Engineer: The target is a tail assembly chaperone from an unclassified Caudoviricetes virus, possibly just one domain of it.

Target sequence: MVSMSEEIEINEGDLIVPAPADFDMFDMLSGVSYPEDTVTVALNEKAAYELAHLEQDILNYRSENEEPDEAVLAEYQSQLEEIVKRIEASKMTFHLRGVSDDLISSAGDIAEEKFKDRKLNQKAADGRIVKYLPEGEKMAYLRYLNAVTYSMHITKFVRHSDGAERVSPNADEIAAFMDKAPDAAKQKLVRAIQELRVAAANYEASLDEGFFQKS

Starting minibinder: SIREKIEDMIERFEELGDPFAYLFFIGKLERLLEALDDGVDEDDEAFLDDFDFIEDMLEVVEEERR

Predicted starting complex, target first:
Amino acid sequence: MVSMSEEIEINEGDLIVPAPADFDMFDMLSGVSYPEDTVTVALNEKAAYELAHLEQDILNYRSENEEPDEAVLAEYQSQLEEIVKRIEASKMTFHLRGVSDDLISSAGDIAEEKFKDRKLNQKAADGRIVKYLPEGEKMAYLRYLNAVTYSMHITKFVRHSDGAERVSPNADEIAAFMDKAPDAAKQKLVRAIQELRVAAANYEASLDEGFFQKS
Amino acid sequence: SIREKIEDMIERFEELGDPFAYLFFIGKLERLLEALDDGVDEDDEAFLDDFDFIEDMLEVVEEERR
Repeated sequence: MVSMSEEIEINEGDLIVPAPADFDMFDMLSGVSYPEDTVTVALNEKAAYELAHLEQDILNYRSENEEPDEAVLAEYQSQLEEIVKRIEASKMTFHLRGVSDDLISSAGDIAEEKFKDRKLNQKAADGRIVKYLPEGEKMAYLRYLNAVTYSMHITKFVRHSDGAERVSPNADEIAAFMDKAPDAAKQKLVRAIQELRVAAANYEASLDEGFFQKS
Repeated sequence: SIREKIEDMIERFEELGDPFAYLFFIGKLERLLEALDDGVDEDDEAFLDDFDFIEDMLEVVEEERR
């Protein structure tokens, strides 16, 4: 027997009985999560170059000497260890997150605000005043826009030499990295960010295609 | 027409090899097409400011990629 006393609390709107399958949008949104990843780069390209050369020197020595001198091998090993230590000390790890297209659109607003006072006016042939960026500012704008975009994907970076962390780096810090870091390190970071964006786009596309599929 | 120019610019950004790098510009151009569909006059100052700016940036990126 079902007791009528099981209806304990009634809000004013609850007298219109809602459908049992109603969703609370905020509960559903609490499950939203973006993909995350890490990428580690090494900044000492000179040491990496020296390592490759030393490895070749060791290979050549072994090929030229059927019974290698143990003292020579010990010196090579000491040199390897020193170079590897320098490479490891130059490492940084970036912690990455996926970012929505809406947030990426806001990167454009940030870049526009940064550069709005750098535009000049020119009178067009039709009398309209046209605002434009002078030539020297166009590449700066594009580099800053990219730096803002990348910084949105970076939750922190960690220096390996001492474990120091930089949480929520700003666009200027990322711009400095993109300006000064070795090309291999920059490409590794950019590729990792692009892979996060591709994964998000593919997920959205697969949901759309599933709508039209029979099986 | 200005609609055809906008569509051409979207295609040119996409052909630069990494459309995600230019997603902001492509999205802005798509919003300009939507504005035209909604009846915004192509002589509108804000519309033309956006159009001209994006065209300038596309030319810079294309020159850089040569």

All structures and outcomes here are computed, not measured in experiments.

Could D18E with L48Q boost predicted binding? The binder's D18, in a loop, hydrogen-bonds to target Q194, and its L48, in helix 3, rests against target R128.

Analyst: No, binding likely stays level. The pose shifts, E18 lies against target V190, and Q48 has no steady partner. Binder A21 and F24 gain contacts while F25 and F53 lose some, so the changes may cancel. The starting design stays.

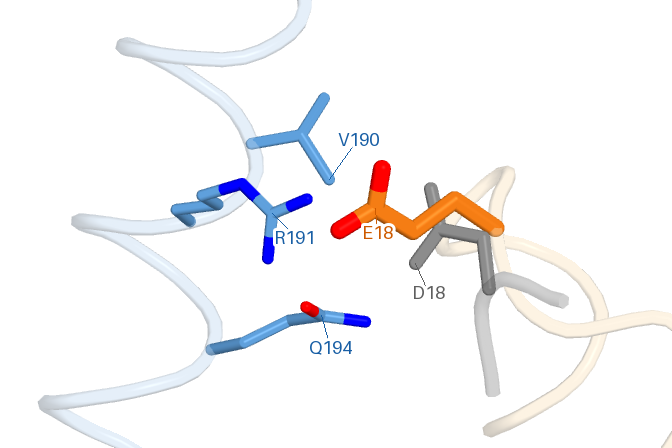
D18E with target V190, R191 and Q194, the old binder laid onto the new pose, with the old side chain gray, the new one orange and target residues blue. Here and below, any dashes link polar atoms that lie close in one sampled model; the text goes by what most predictions agree on, which may be fewer bonds.

Engineer: How would the binder fare with D56T? D56, in helix 3, sits against target K138.

Analyst: Likely far worse than the start. No reliable pose emerges, so the new contacts are unknown. Threonine removes a negative charge beside a lysine, which may explain the loss.

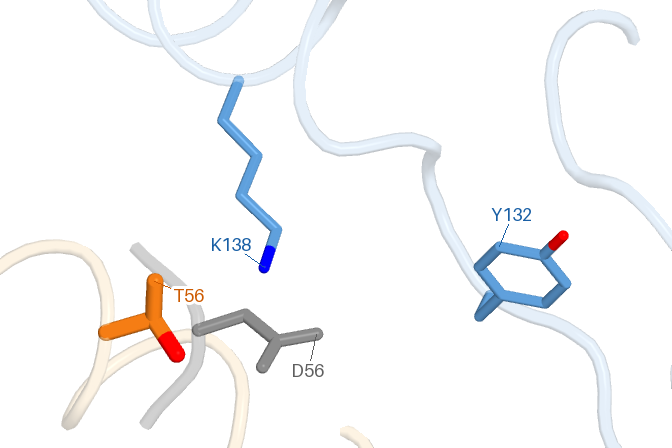
D56T with target Y132 and K138.

Engineer: Is F25Y worth making? F25, in binder helix 2, touches target Y141, L142 and L145.

Analyst: Probably not; binding is predicted to fall sharply, and the binder cannot be placed with confidence. Tyrosine adds only a hydroxyl, but burying that polar group in a hydrophobic patch could be costly.

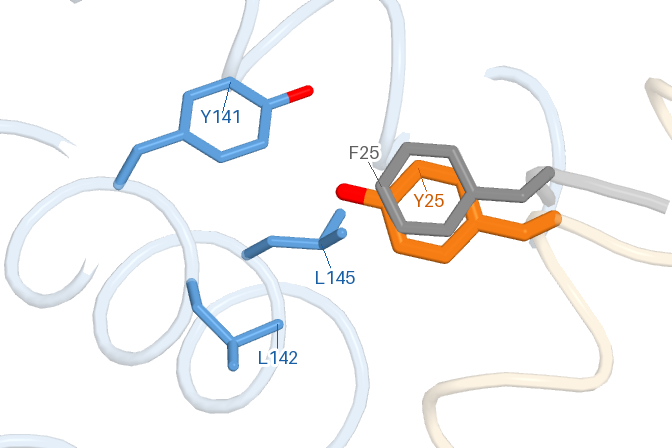
F25Y with target Y141, L142 and L145.

Engineer: Could F53E raise predicted affinity? F53, in helix 3, lies against target K119, L133 and Y141.

Analyst: No, it likely reduces binding. The pose is uncertain. Glutamate could in principle pair with the lysine, but it is presumably a poor substitute for a ring covering leucine and tyrosine.

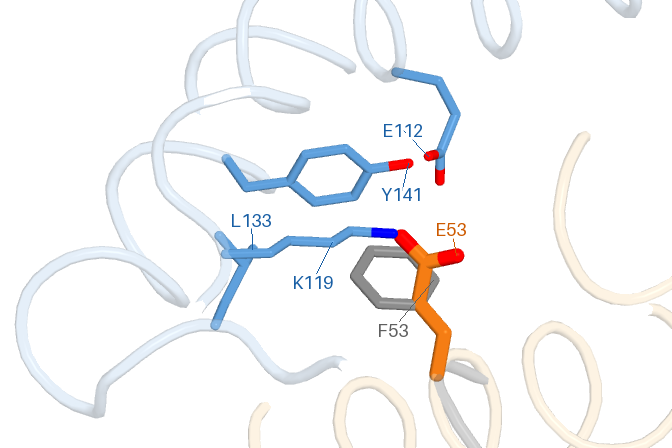
F53E with target E112, K119, L133 and Y141, the variant laid onto the earlier design's pose.

Engineer: Suppose the binder carries F25M and L48W, changing the ring on target Y141, L142 and L145 and the leucine on target R128. How does it compare?

Analyst: Likely much worse than the start, with no dependable pose. Methionine may fill the patch less well, or tryptophan may crowd the arginine; this variant cannot separate the two.

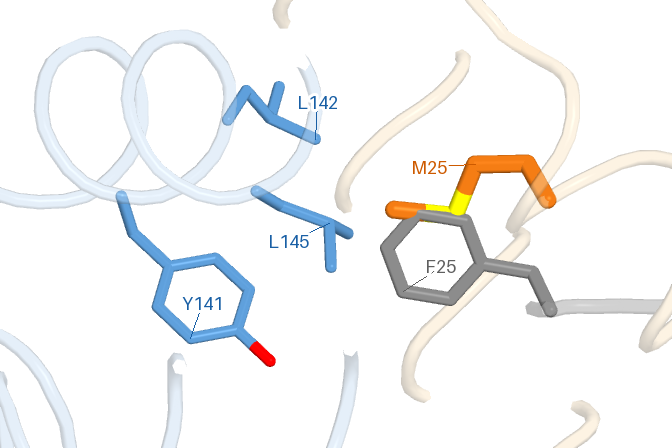
F25M with target Y141, L142 and L145.

Engineer: What about V61M, where the helix 3 valine touches target L142? Worth it?

Analyst: Not for binding; no real change is expected. M61 still meets L142. In a shifted pose, binder F20 gains target L145, N146 and T149, while binder F25 loses target Y141. The position seems to accept a longer hydrophobic side chain, but the mutation is not kept.

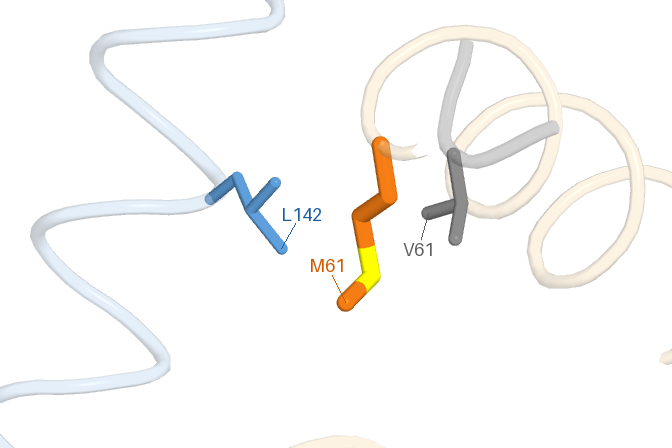
V61M with target L142.

Engineer: Could D52T strengthen modelled binding? D52, in helix 3, forms a salt bridge with target R128.

Analyst: No, it likely weakens binding. T52 makes no lasting contact, and binder F53 loses target K119. A neutral threonine cannot replace the charge pair, which is the probable cost.

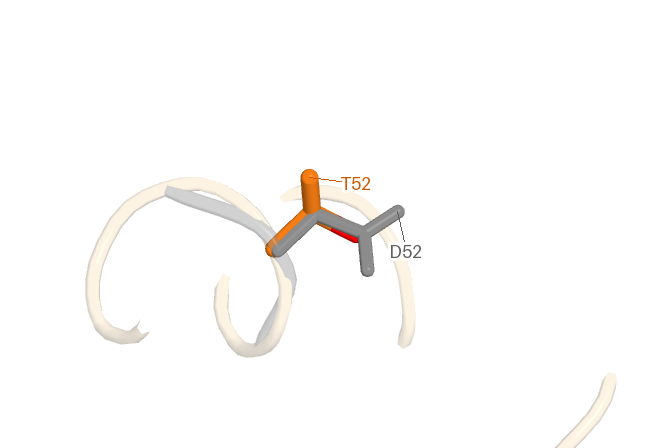
D52T, the old binder laid onto the new pose, with no target residue close enough to draw.

Engineer: How would D52Y with M57Q fare? D52 has that bridge to target R128, and M57, also in helix 3, lies against target K138, Y141 and L142.

Analyst: Likely far worse than the start. There is no trustworthy pose to inspect. One mutation removes a charge and the other puts a polar amide on a largely hydrophobic surface; either or both could be responsible.

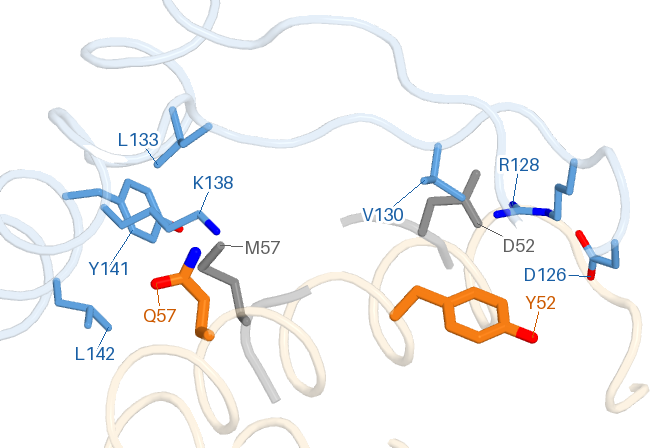
M57Q and D52Y with target D126, R128, V130, L133, K138, Y141 and L142.

Engineer: Are F20P and F24N worthwhile in helix 2? F20 touches target V198 and A201 and has a backbone hydrogen bond with target R197. F24 rests on target G108.

Analyst: Probably, yes. A gain in binding is predicted, making this the best design so far. P20 sits against target T149, Y150 and R197, and N24 hydrogen-bonds to the backbone of target S105. Binder P19 and A21 reach target N146, and A21 also meets target L145. Proline often suits the start of a helix, and shedding two bulky rings may let this one settle closer, though neither mutation can be credited alone.

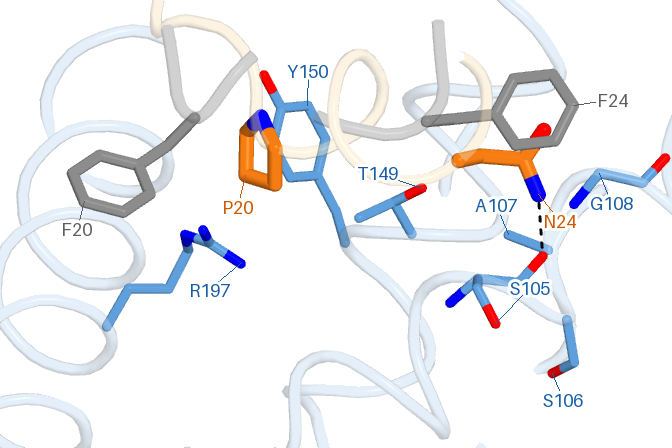
F20P and F24N with target S105, S106, A107, G108, T149, Y150 and R197.

Engineer: On that new background, could F25H improve predicted binding? F25 still touches target Y141, L142 and L145.

Analyst: No, binding likely drops. H25 only grazes those residues. Binder N24 gains target L145 and binder K28 forms a salt bridge with target D109, while binder P19 loses target N146. As with tyrosine, a more polar ring seems ill suited to this patch.

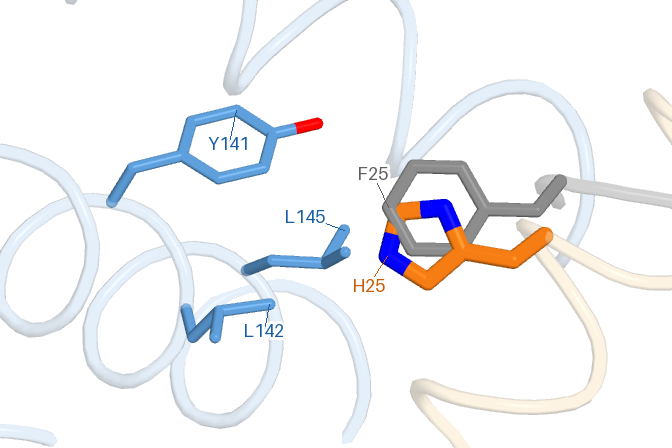
F25H with target Y141, L142 and L145.

Engineer: Were helix 3 to carry V60F and V61L, how would the binder do? V60 touches target K138, M139 and L142, and V61 touches that same leucine.

Analyst: Likely better than the best design so far, so both are kept. F60 lies against target E135, K138 and M139, and L61 stays on target L142. Binder A21 trades packing against target N146 for a backbone hydrogen bond to it, and binder D49 forms a salt bridge with target K131. Binder P19 and F25 ease off target N146 and L145, respectively. Larger side chains may fill the interface better, but their separate shares are unknown.

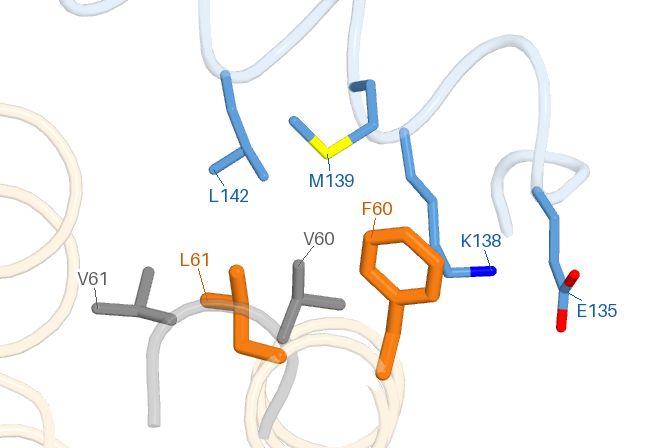
V60F and V61L with target E135, K138, M139 and L142.

Engineer: Is N24R worth it? Binder N24 now rests against target L145.

Analyst: Probably not; a large fall in binding is predicted. R24 touches target G108 and L145, so the contacts do not explain it. A long, charged side chain may be hard to accommodate so near the target helices.

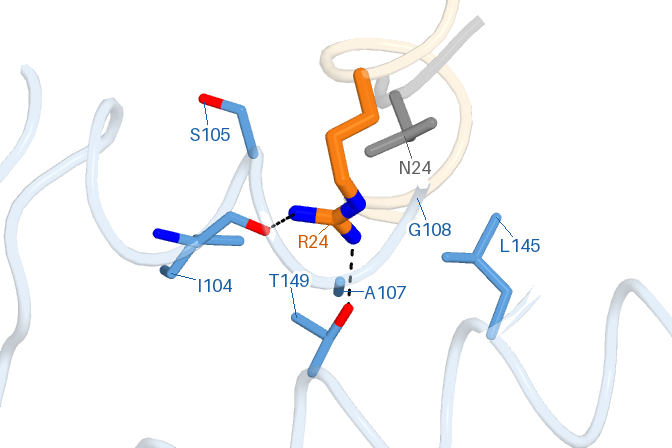
N24R with target I104, S105, A107, G108, L145 and T149.

Engineer: Could P19E boost predicted affinity? This binder loop proline only brushes target N146.

Analyst: Yes, it likely boosts binding, and it carries forward. E19 hydrogen-bonds to N146. A carboxylate can accept a bond from the asparagine amide, as proline's side chain cannot, which plausibly explains the gain.

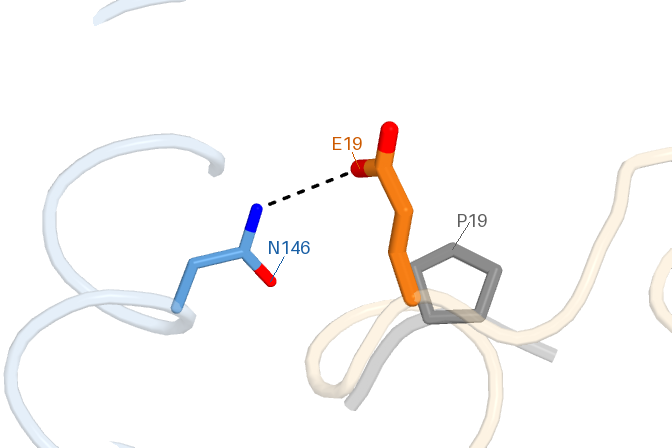
P19E with target N146.

Engineer: How would F60E compare? In the best design so far, F60 covers target E135, K138, M139 and L142.

Analyst: Likely on par, so F60 stays. E60 touches target K138 and the like-charged E135, and binder M57 loses target Y141. Attraction to the lysine may offset the repulsion and the lost packing.

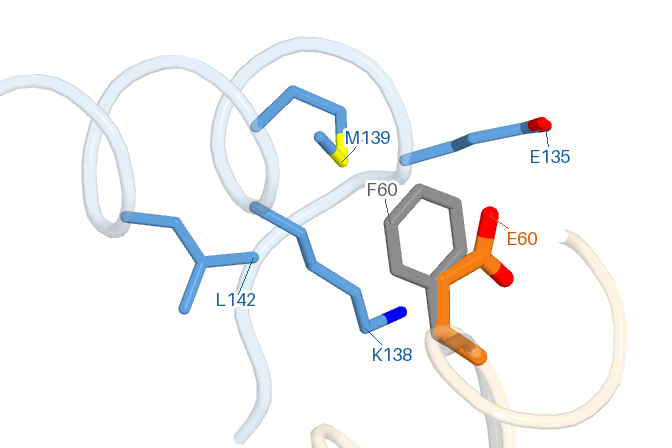
F60E with target E135, K138, M139 and L142.

Engineer: What about F25V with R31E, both in helix 2? F25 now touches target Y141 and L142, and R31 hydrogen-bonds to target S105. Worth it?

Analyst: Not for binding; it is expected to stay about the same, and neither is kept. Neither V25 nor E31 holds a steady contact. That suggests the old contacts are dispensable in this design, although one mutation could mask the other.

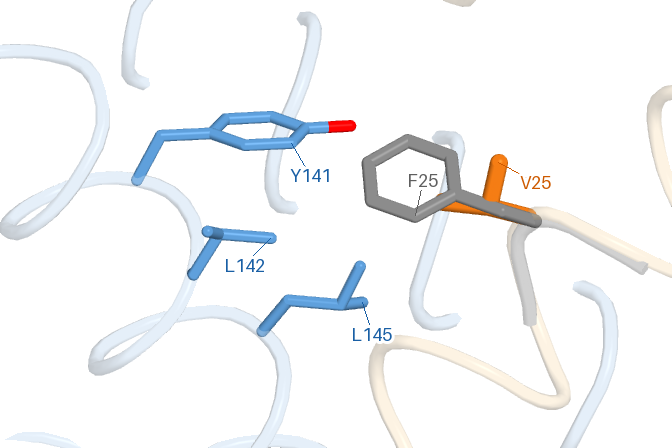
F25V with target Y141, L142 and L145.

Engineer: Could D18H with F25L tighten modelled binding? Binder D18 hydrogen-bonds to target Q194, and F25 sits on target Y141 and L142.

Analyst: No, binding likely holds level, and the best design so far stands. H18 and L25 only skim those partners, while binder A21 gains target L142. Position 25 again appears to tolerate a smaller nonpolar residue on this background.

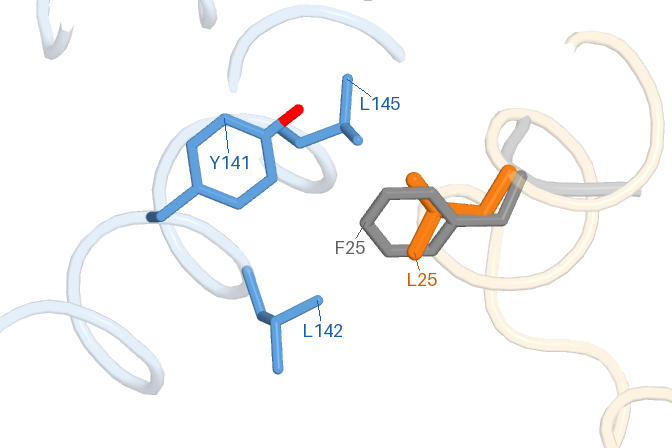
F25L with target Y141, L142 and L145.

Engineer: How would the binder fare with L23Q and F60I? L23, in helix 2, hardly reaches target R197, while F60 spans target E135, K138, M139 and L142.

Analyst: Likely worse than the best design so far. Q23 remains marginal, and I60 keeps only K138 and M139. Binder E64 gains target M139, but binder D18 loses its bond to target Q194 and binder P20 leaves target N146. Branched isoleucine may fit poorly, but since glutamate is tolerated at 60, L23Q could also be the cause.

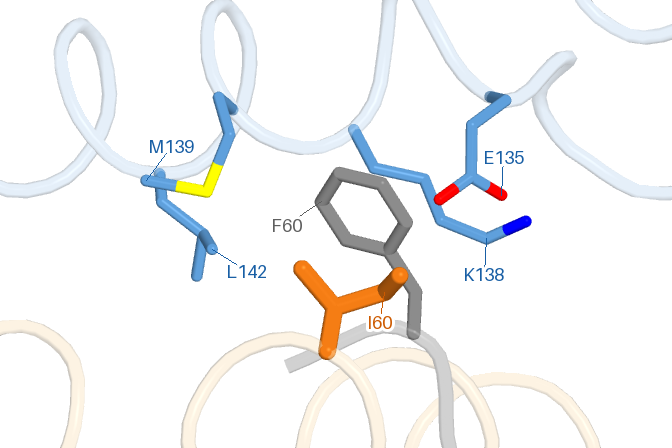
F60I with target E135, K138, M139 and L142.

Engineer: Are P20H and K28N worth making in helix 2? P20 lies against target N146, T149 and Y150, and K28 forms a salt bridge with target E112.

Analyst: Probably not; binding is predicted to fall. H20 touches target Y150, I193 and Q194 and hydrogen-bonds with target R197, while N28 just grazes target S105 and G108. Binder N24 gains hydrogen bonds to target T149 and R197, and binder F25 regains target L145. However, binder E19 loses its bond to target N146, and binder A21 leaves target L145. Those losses and the missing salt bridge may outweigh the new bonds.

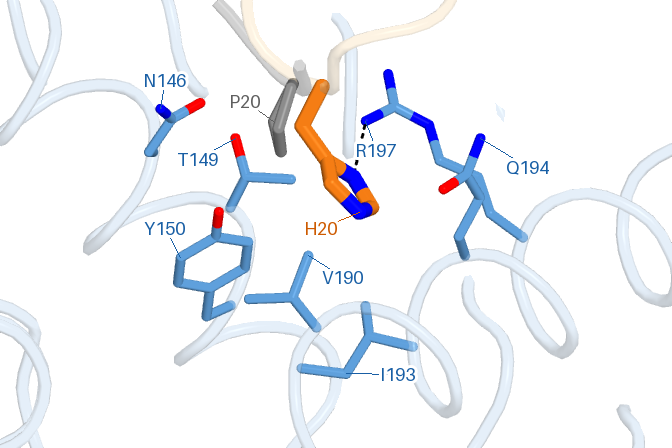
P20H with target N146, T149, Y150, V190, I193, Q194 and R197.

Engineer: Which design is best overall?

Analyst: The one carrying P19E, F20P, F24N, V60F and V61L. It is predicted to bind far better than the start, with a confidently modelled interface.

Final sequence: SIREKIEDMIERFEELGDEPAYLNFIGKLERLLEALDDGVDEDDEAFLDDFDFIEDMLEFLEEERR

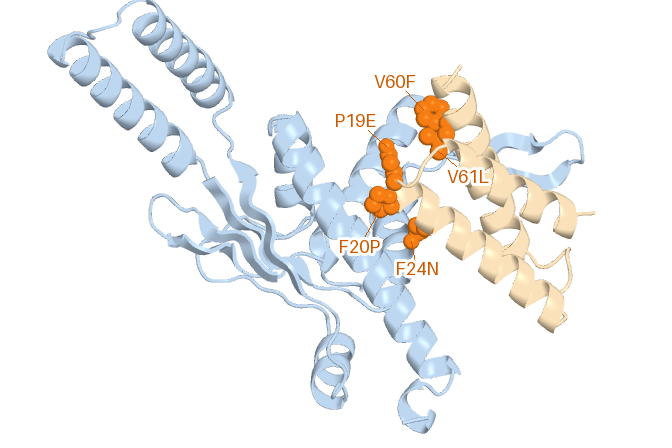
The whole final complex, target pale blue and binder pale orange, with side chains that differ from the start as orange spheres.

Engineer: What does this target want from a binder?

Analyst: On binder helix 3, the predictions favor acidic D52 and D56 opposite target R128 and K138, and hydrophobic F53 and M57 over the target surface around L133, Y141 and L142. The evidence for M57 comes only from a paired mutation. F60 and L61 are favored together, though glutamate does about as well at 60.

Around the start of helix 2, they favor a hydrogen-bond acceptor at 19 for target N146, and the smaller pair P20 and N24, with A21 close against target L145 and N146. Binder K28 may also help through its salt bridge with target E112.

They disfavor removing the charge at binder position 52 or 56, glutamate at 53, arginine at 24, and polar rings at 25. Valine or leucine at 25 appears tolerable in the improved design, each alongside another mutation, but neither variant brings a predicted gain.